# Editing a nanobody against Ferrous iron transport protein A

How can a binder grip a surface made largely of loops, where greasy side chains lie among charges and exposed backbone? Covering nonpolar atoms is favorable, but a polar group stripped of water needs a new partner. Our target, Ferrous iron transport protein A from Ruminococcus flavefaciens, poses this problem to a 123-residue nanobody. Every structure and binding outcome here is computed rather than measured.

Target sequence: MNYHIPMCTLDEGQLGEVVGISLNGHIRSRLADLGLIQGCRVKCLQKSFGGDIAAYLICGAVIAVRKCDAARVSCRII

Starting nanobody: QVQLQESGGGLVQAGGSLRLSCAASERLSSLSAVGWFRQAPGREREFLAQISISTGLTYYAESVKDRTTISRDNAKNTVYLEMNNLNADDTGIYFCAARKRGISVSEPAYTYWGQGTQVTVSS

Co-folded model of the target and the binder:
């Protein structure tokens, strides 16, 4: 069954493949420079208490992404 | 195996609101999350909202977040979706889905799905 979910809904330990990004401006460019682009694999490593920020493994690097930004990254669970 | 049953669909007028219910066959505390999706004919199934059961945290698709609320009633083992200011693009089959506690890296996040309830928005 095919469906996509926001990156911010990945559980700790889950892998996703980025299928779309609706972020704009400098944050989109900054995350793309760090490897967050369509087709990349991401893994949710740890979520903060309250869920406002989470650490993701993206292209070999651990990157903290705010919930509001991760909500605009669409993933397929793999 | 958890069973999910959606209710509350039907015909609604544009500009109106919907309130859907998803009754679970188990206590909600046995689930890690409950979410809502929808599917219009010829389109992919679209994520709308998720509530994480242990934390109570809510997540929304950007396209609907300003007019949508997901909530729960633990005593009734039920999760709700409210959506306001409906338009024709909101027509489709609405599905409740659940993620159960107990993790397999190879499983899809949402393993359990209801049968769906039709929502039709008239002009």

Numbering runs sequentially along each chain, not by an antibody scheme. Edits are always to the binder, and CDR1, CDR2 and CDR3 are its variable loops. Each mutant is made from, and compared with, the best design so far, called the template.

## 1. Tyr59Phe + Arg99Phe + Ala109Ser

In CDR2, Tyr59 rests against target Cys8, Thr9 and Lys67. In CDR3, Arg99 forms a salt bridge with target Asp11 and hydrogen-bonds to Gln14 and the Thr9 backbone, while Ala109 grazes target Tyr3, Gln14 and Ile77.

Once these edits are introduced, the predicted interaction weakens sharply, and no reliable pose emerges. Phenylalanine cannot supply arginine's charge or hydrogen bonds, a plausible cause.

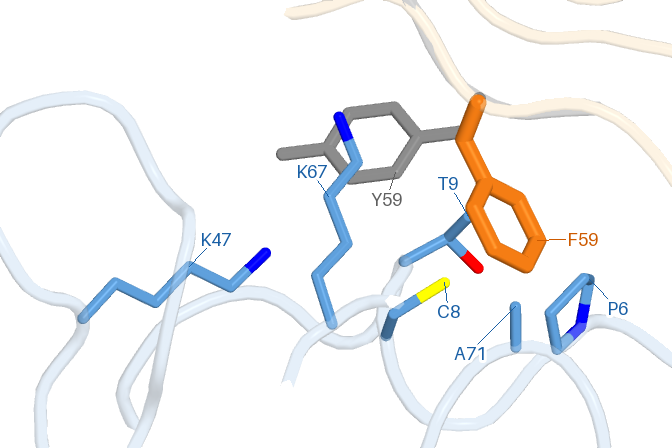
Tyr59Phe laid onto the template's pose near target Cys8, Thr9 and Lys67, with the old side chain gray, the new one orange and target residues blue. These views use one predicted model apiece and draw its polar contacts as dashes; the discussion ignores those that don't recur across predictions.

## 2. Leu57Met + Val105Thr + Tyr110Trp

Leu57 in CDR2 lies against target Gly50. In CDR3, Val105 has no lasting contact, while Tyr110 packs against target Tyr3 and hydrogen-bonds to it through its own backbone.

Owing to these edits, the modelled complex weakens greatly, and its arrangement is uncertain. The larger tryptophan may disturb the fit against target Tyr3.

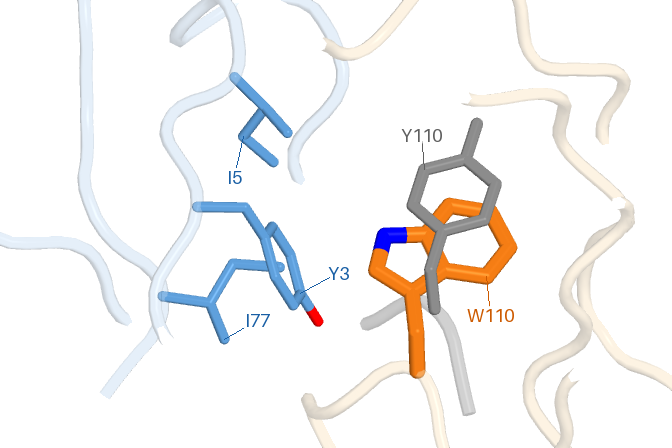
Tyr110Trp beside target Tyr3, Ile5 and Ile77.

## 3. Tyr59Gln + Arg99Ile + Tyr110Val

These binder residues meet, respectively, the target's Cys8 patch, Asp11 region and Tyr3.

The binder bearing these edits is predicted to stick far worse than the template, with no dependable pose. Losing aromatic rings and a charge together probably removes too much support.

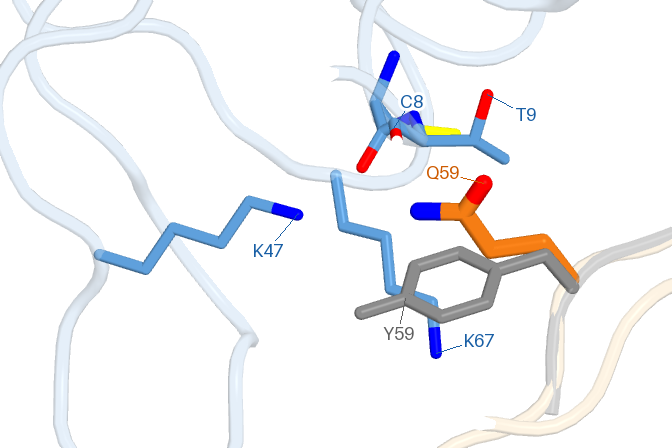
Tyr59Gln laid onto the template's pose near target Cys8, Thr9 and Lys67.

## 4. Ser52Thr + Leu57Arg + Ala109Gly

Ser52 in CDR2 has no steady partner, Leu57 covers target Gly50, and Ala109 brushes target Tyr3, Gln14 and Ile77.

Flag on these edits: a predicted affinity gain. Arg57 hydrogen-bonds to the backbone of target Phe49 and packs against Gly51. Thr52 stays clear of the target, and Gly109 skims target Tyr3 and Ile77. Arginine suits exposed backbone carbonyls, but no edit can be credited alone. All three carry forward into the new template.

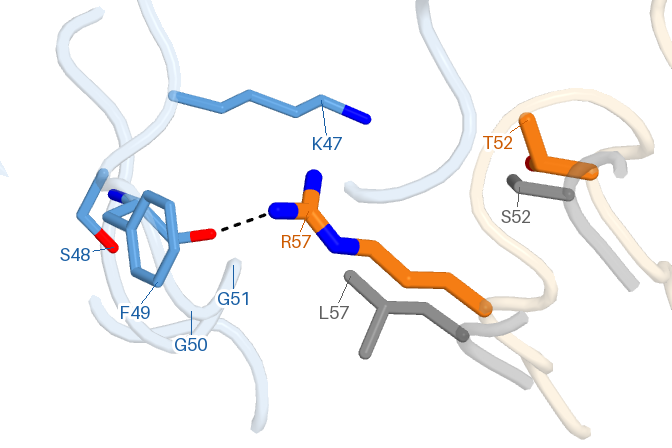
Leu57Arg and Ser52Thr near the target stretch from Lys47 to Gly51.

## 5. Arg57Leu + Ile103Leu + Gly109Ser

Arg57 bonds to the target's Phe49 backbone, Ile103 in CDR3 has no regular contact, and Gly109 skims target Tyr3 and Ile77.

Once these edits are made, the predicted interaction weakens. Leu57 returns to target Gly50, Leu103 finds no partner, and Ser109 keeps the same faint contacts. The lost hydrogen bond may matter, or the loop may prefer glycine at 109.

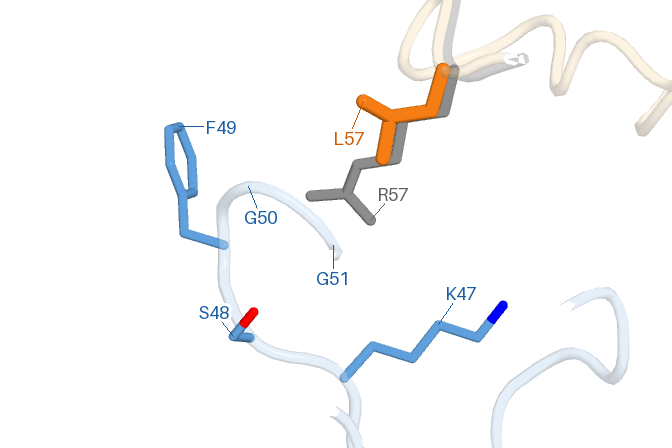
Arg57Leu near target Phe49, Gly50 and Gly51.

## 6. Ser30Gly + Arg57Leu + Gly109Ser

Ser30 in CDR1 has no steady contact. Arg57 again starts at target Phe49 and Gly51, and Gly109 near target Tyr3 and Ile77.

Owing to this combination, the complex is expected to weaken greatly. Leu57 meets target Gly50, and Ser109 now packs against target Ile77. Gly30 makes no lasting contact, so the contacts do little to explain a steeper fall than in mutant 5.

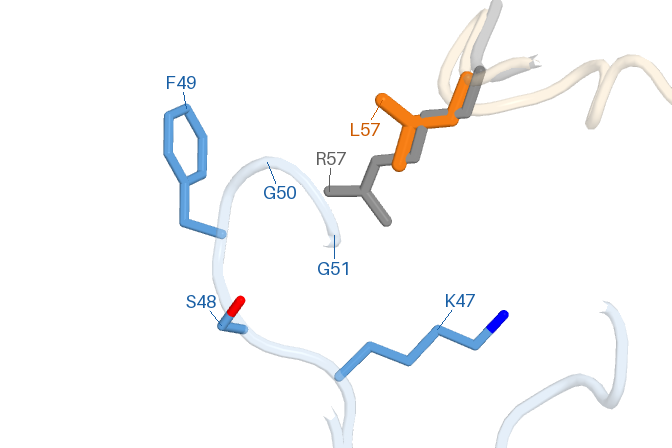
Arg57Leu beside the target stretch from Lys47 to Gly51.

## 7. Arg57Ser + Pro108Phe + Gly109Tyr

Arg57 holds the target's Phe49 backbone. In CDR3, Pro108 rests on target Ile78 and makes a backbone hydrogen bond to Gln14, while Gly109 sits near target Ile77.

The binder bearing these edits sticks far worse in the prediction and has no trustworthy pose. Proline and glycine often shape turns, so bulky replacements may distort CDR3.

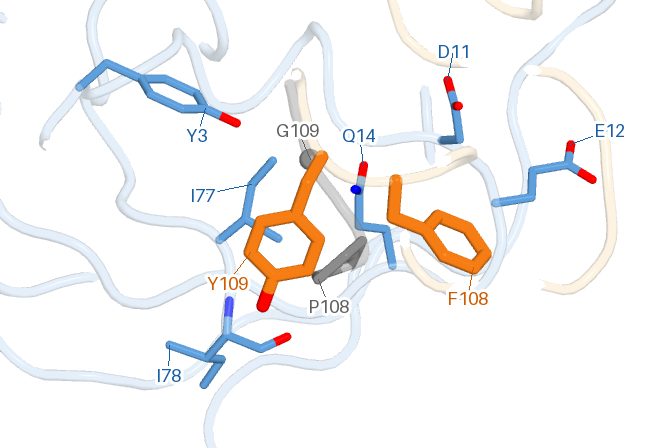
Pro108Phe and Gly109Tyr near target Tyr3, Gln14, Ile77 and Ile78.

## 8. Arg57His + Tyr59Met + Gly109His

Arg57 touches target Phe49 and Gly51, and Gly109 grazes target Tyr3 and Ile77. In this template, Tyr59 adds a hydrogen bond to target Lys47 to its packing against Cys8, Thr9 and Lys67.

Flag on these edits: a large predicted affinity loss, with the pose unresolved. Methionine lacks tyrosine's flat ring and hydroxyl, and histidine may crowd position 109.

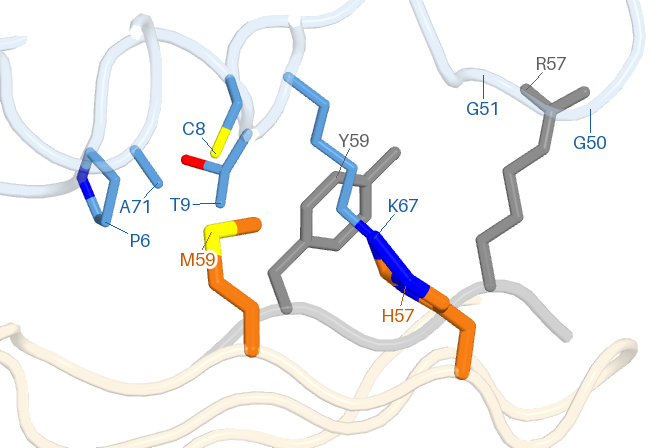
Tyr59Met and Arg57His near target Cys8, Thr9, Gly50 and Lys67.

## 9. Thr58Val + Tyr59Phe + Arg99Val

The backbone of Thr58 in CDR2 hydrogen-bonds to target Lys67, Tyr59 bonds to target Lys47, and Arg99 pairs with target Asp11.

Once these edits are introduced, the computed interaction weakens severely, leaving no convincing pose. Each removes a polar group, and leaving target Asp11 unpaired may be especially costly.

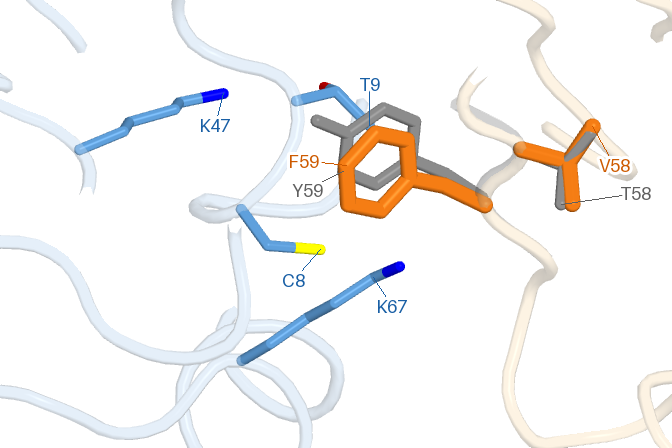
Tyr59Phe and Thr58Val laid onto the template's pose near target Cys8, Thr9, Lys47 and Lys67.

## 10. Arg99Tyr + Pro108Ile + Tyr110Ala

Within CDR3, Arg99 engages target Thr9, Asp11 and Gln14, Pro108 meets target Gln14 and Ile78, and Tyr110 leans on target Tyr3.

Owing to these edits, the predicted complex weakens drastically and cannot be placed with confidence. Tyrosine offers no salt bridge and alanine little packing, so the loop probably loses its hold.

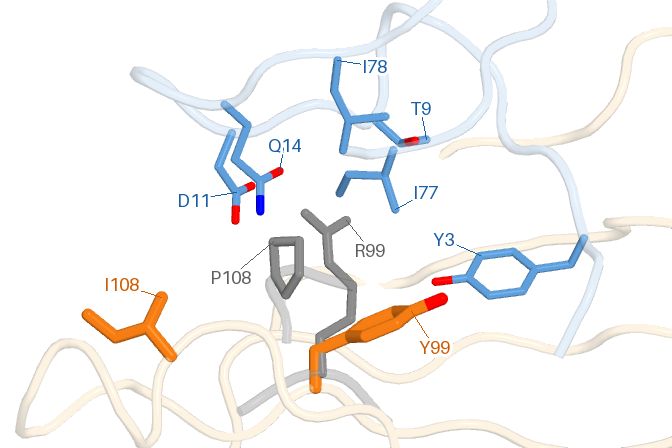
Pro108Ile and Arg99Tyr laid onto the template's pose near target Asp11, Gln14 and Ile78.

## 11. Arg57Ile + Thr58Ala + Tyr59Asn

These CDR2 neighbors contact, in turn, target Phe49 and Gly51, target Lys67, and target Cys8, Thr9, Lys47 and Lys67.

The binder bearing these edits is expected to stick far worse than the template. Ile57 lies on target Gly50, and Ala58 keeps the backbone bond. Asn59 still touches target Cys8 and Thr9 but loses both lysines, suggesting that tyrosine's reach matters.

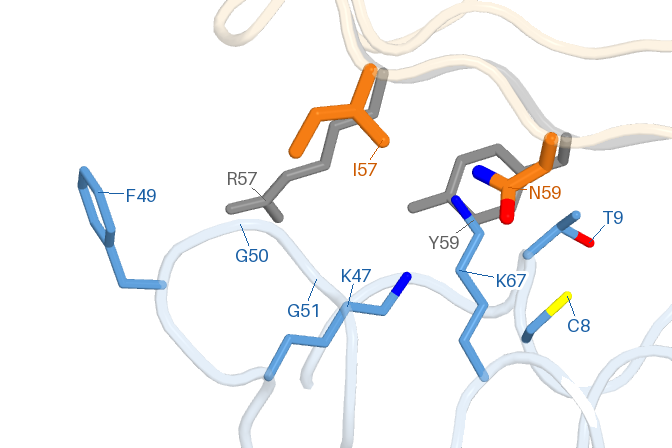
Tyr59Asn and Arg57Ile near target Cys8, Thr9, Lys47, Gly50 and Lys67.

## 12. Thr58Ala + Arg99Lys + Pro108Tyr

Thr58 bonds to target Lys67, Arg99 to target Thr9, Asp11 and Gln14, and Pro108 to target Gln14 while resting on Ile78.

Flag on these edits: predicted affinity is about unchanged, so the template stays. Ala58 retains its bond, which needs only backbone. Lys99 keeps the Asp11 salt bridge and Thr9 bond but loses target Gln14, against which Tyr108 now packs. Positive charge at 99 appears to matter more than arginine's exact shape.

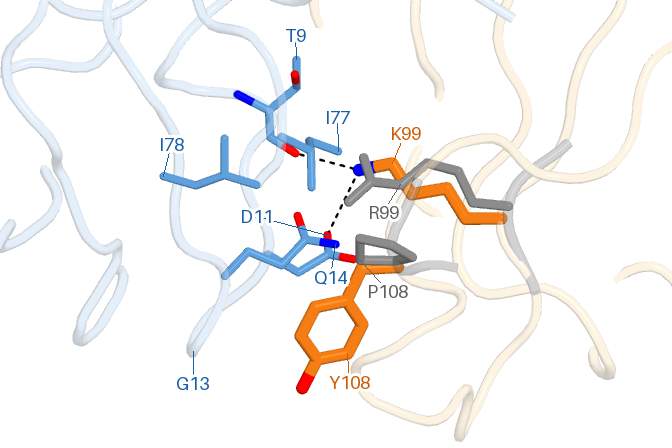
Arg99Lys and Pro108Tyr near target Thr9, Asp11, Gln14 and Ile78.

## 13. Gln50Phe + Arg57Lys + Gly109Tyr

Gln50 in CDR2 packs against target Thr9, Arg57 bonds to target Phe49, and Gly109 lightly touches target Tyr3 and Ile77.

Once these edits are in place, the modelled interaction weakens sharply, and no credible pose remains. The added rings may simply lack room.

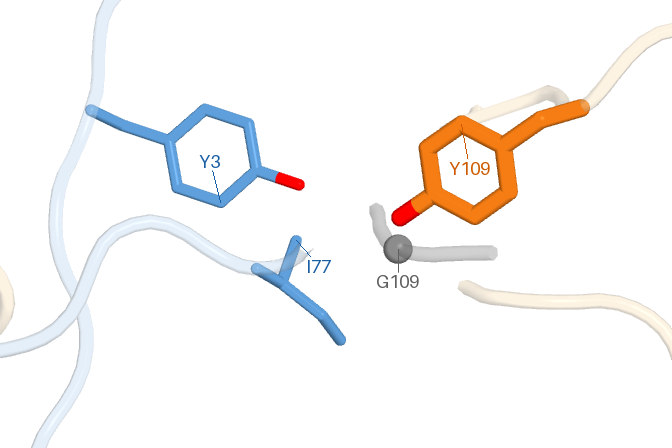
Gly109Tyr laid onto the template's pose beside target Tyr3 and Ile77.

## 14. Arg57Tyr + Tyr59Phe + Pro108Val

Arg57, Tyr59 and Pro108 hydrogen-bond to target Phe49, Lys47 and Gln14, respectively.

Owing to these edits, the computed complex weakens greatly, and its geometry is in doubt. Arg99 is intact, so keeping it is apparently not enough. The missing hydroxyl at 59 is one suspect among several.

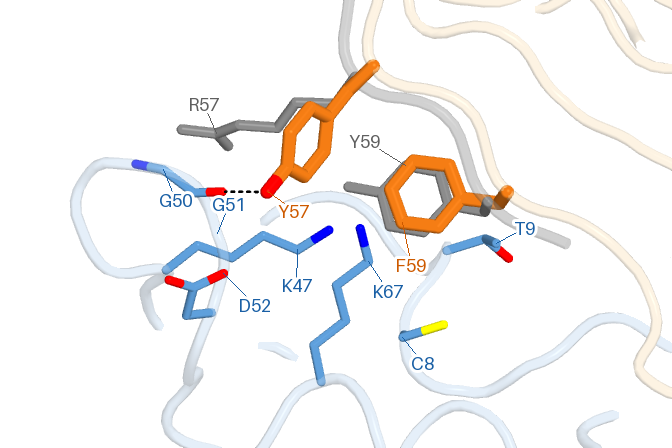
Tyr59Phe and Arg57Tyr near target Cys8, Lys47, Gly50 and Lys67.

## 15. Thr58Ile + Tyr59Glu + Tyr110Leu

Thr58 and Tyr59 both meet target Lys67, with Tyr59 also covering target Cys8 and Thr9. Tyr110 lies against target Tyr3.

The binder bearing these edits is predicted to stick far worse, without a reliable pose. Glutamate might seem suited to the nearby target lysines, but any attraction apparently fails to repay the loss of both rings.

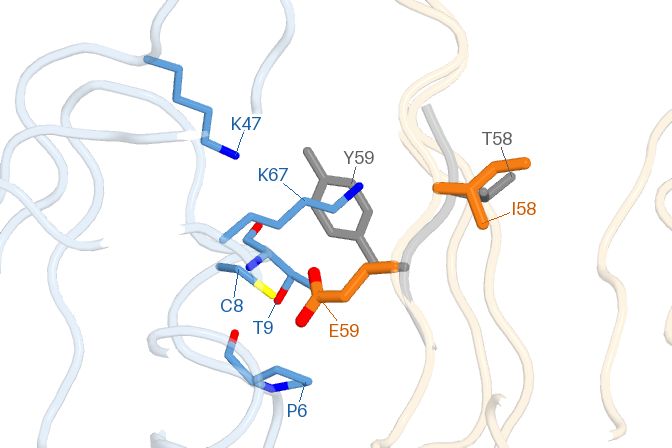
Tyr59Glu and Thr58Ile laid onto the template's pose near target Cys8, Lys47 and Lys67.

## 16. Gln50Val + Arg57Asn + Pro108Phe

Gln50 touches target Thr9, Arg57 target Phe49 and Gly51, and Pro108 target Gln14 and Ile78.

Flag on these edits: a large predicted affinity loss and an uncertain pose. Since mutant 12 accommodates a ring at 108, the shortened CDR2 side chains may be responsible.

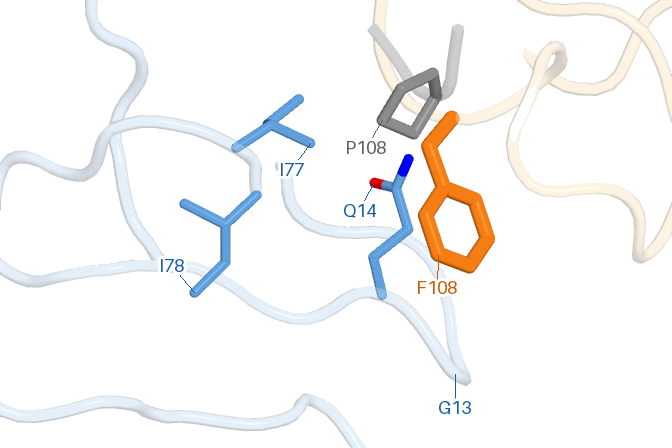
Pro108Phe near target Gln14, Ile77 and Ile78.

## 17. Arg57Ser + Arg99Trp + Tyr110Phe

Arg57 bonds to target Phe49, Arg99 pairs with target Asp11, and Tyr110 holds target Tyr3.

Once these edits are introduced, the predicted interaction weakens and the binder adopts a different pose. Ser57 and Phe110 have no steady contacts. Trp99 packs against target Ala32 and Ile37 and bonds to the Ala32 backbone. Without its charge, position 99 seems to settle on a greasier patch.

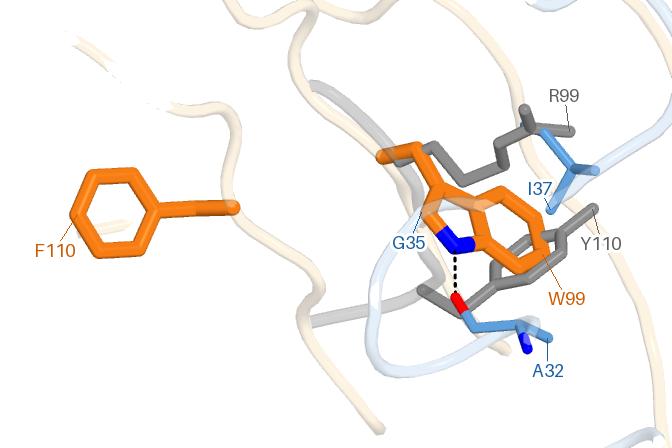
Arg99Trp and Tyr110Phe, with the template laid onto the new pose, and target Ala32, Gly35 and Ile37 drawn.

## 18. Ser30Thr + Lys100Arg + Thr111Asp

Neither Ser30 in CDR1 nor Lys100 and Thr111 in CDR3 touch the target consistently.

Owing to these edits, the modelled complex weakens greatly. The replacements make no lasting contacts either, so contacts cannot explain the result. Altered loop shape is one possibility.

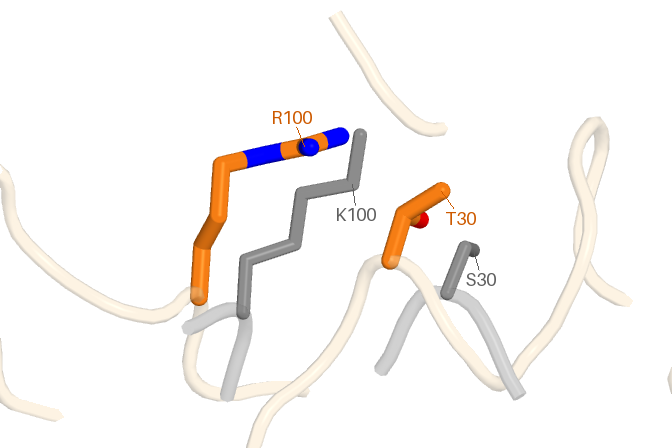
Ser30Thr and Lys100Arg, with no target residue close enough to draw.

## 19. Arg57Leu + Gly102Ile + Glu107Ser

Arg57 engages target Phe49 and Gly51, while Gly102 and Glu107 in CDR3 have no steady partners.

The binder bearing these edits is predicted to stick better than the template, and replaces it. Ser107 packs against and hydrogen-bonds to target Asp11, and its backbone bonds to target Gln14. Leu57 returns to target Gly50, Ile102 makes no lasting contact, and binder Phe37 loses its packing against target Ile5.

Trading a negative charge for a small hydrogen-bond donor plausibly lets CDR3 approach target Asp11, although this edit is never tested alone. The result also suggests that Arg57 is dispensable, so its loss need not explain mutants 5 and 6.

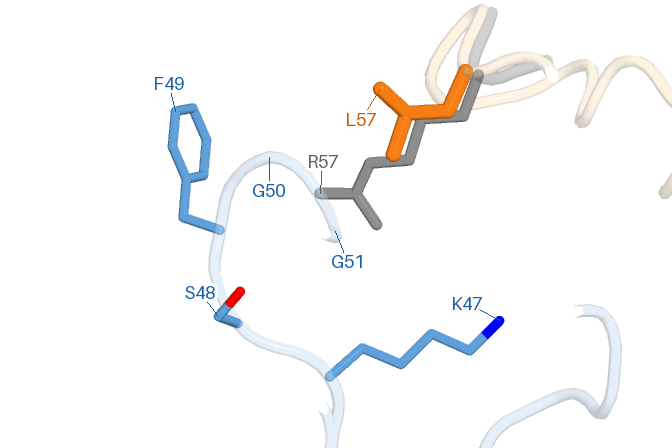
Arg57Leu near target Phe49, Gly50 and Gly51.

## The resulting design

Mutant 19 is the best overall, with a confidently modelled interface and predicted binding far better than at the start. Its net changes are Ser52Thr + Gly102Ile + Glu107Ser + Ala109Gly.

Final nanobody: QVQLQESGGGLVQAGGSLRLSCAASERLSSLSAVGWFRQAPGREREFLAQITISTGLTYYAESVKDRTTISRDNAKNTVYLEMNNLNADDTGIYFCAARKRIISVSSPGYTYWGQGTQVTVSS

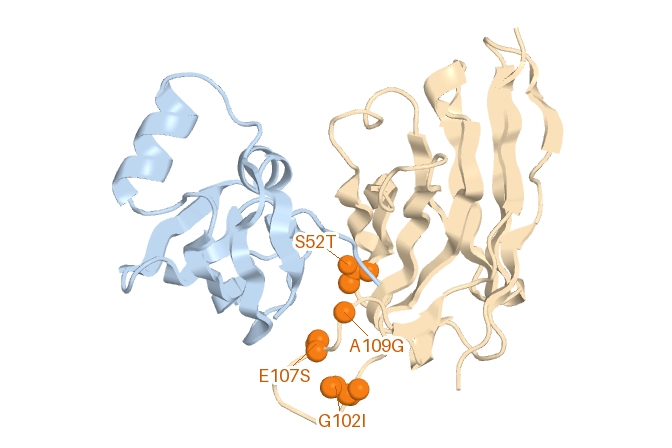
The whole final complex, with the target pale blue, the binder pale orange and side chains that differ from the start as orange spheres.

## What this target wants

Because edits come in threes, these preferences are inferences. Around target Thr9, Asp11 and Gln14, the predictions favor a positive side chain at binder position 99, arginine or perhaps lysine, and a small hydrogen-bond donor such as serine at 107. They favor tyrosine at 59, against target Cys8, Thr9 and Lys67, and at 110, against target Tyr3 and Ile5. Every mutant replacing either tyrosine fares worse, even with another aromatic.

Binder Gln50 is best kept against target Thr9. Position 57 can take leucine or arginine, position 58 works through its backbone, and 109 seems best kept small. The unedited framework completes the modelled interface: binder Phe37, Arg45, Phe47 and Trp113 cover target Met1, Tyr3 and Pro6, while binder Glu62 forms a salt bridge with target Arg72.

The predictions discourage uncharged residues at 99, rings at 109 and probably an acid at 107. They also warn against assuming that a loop residue is free to change just because it does not touch the target.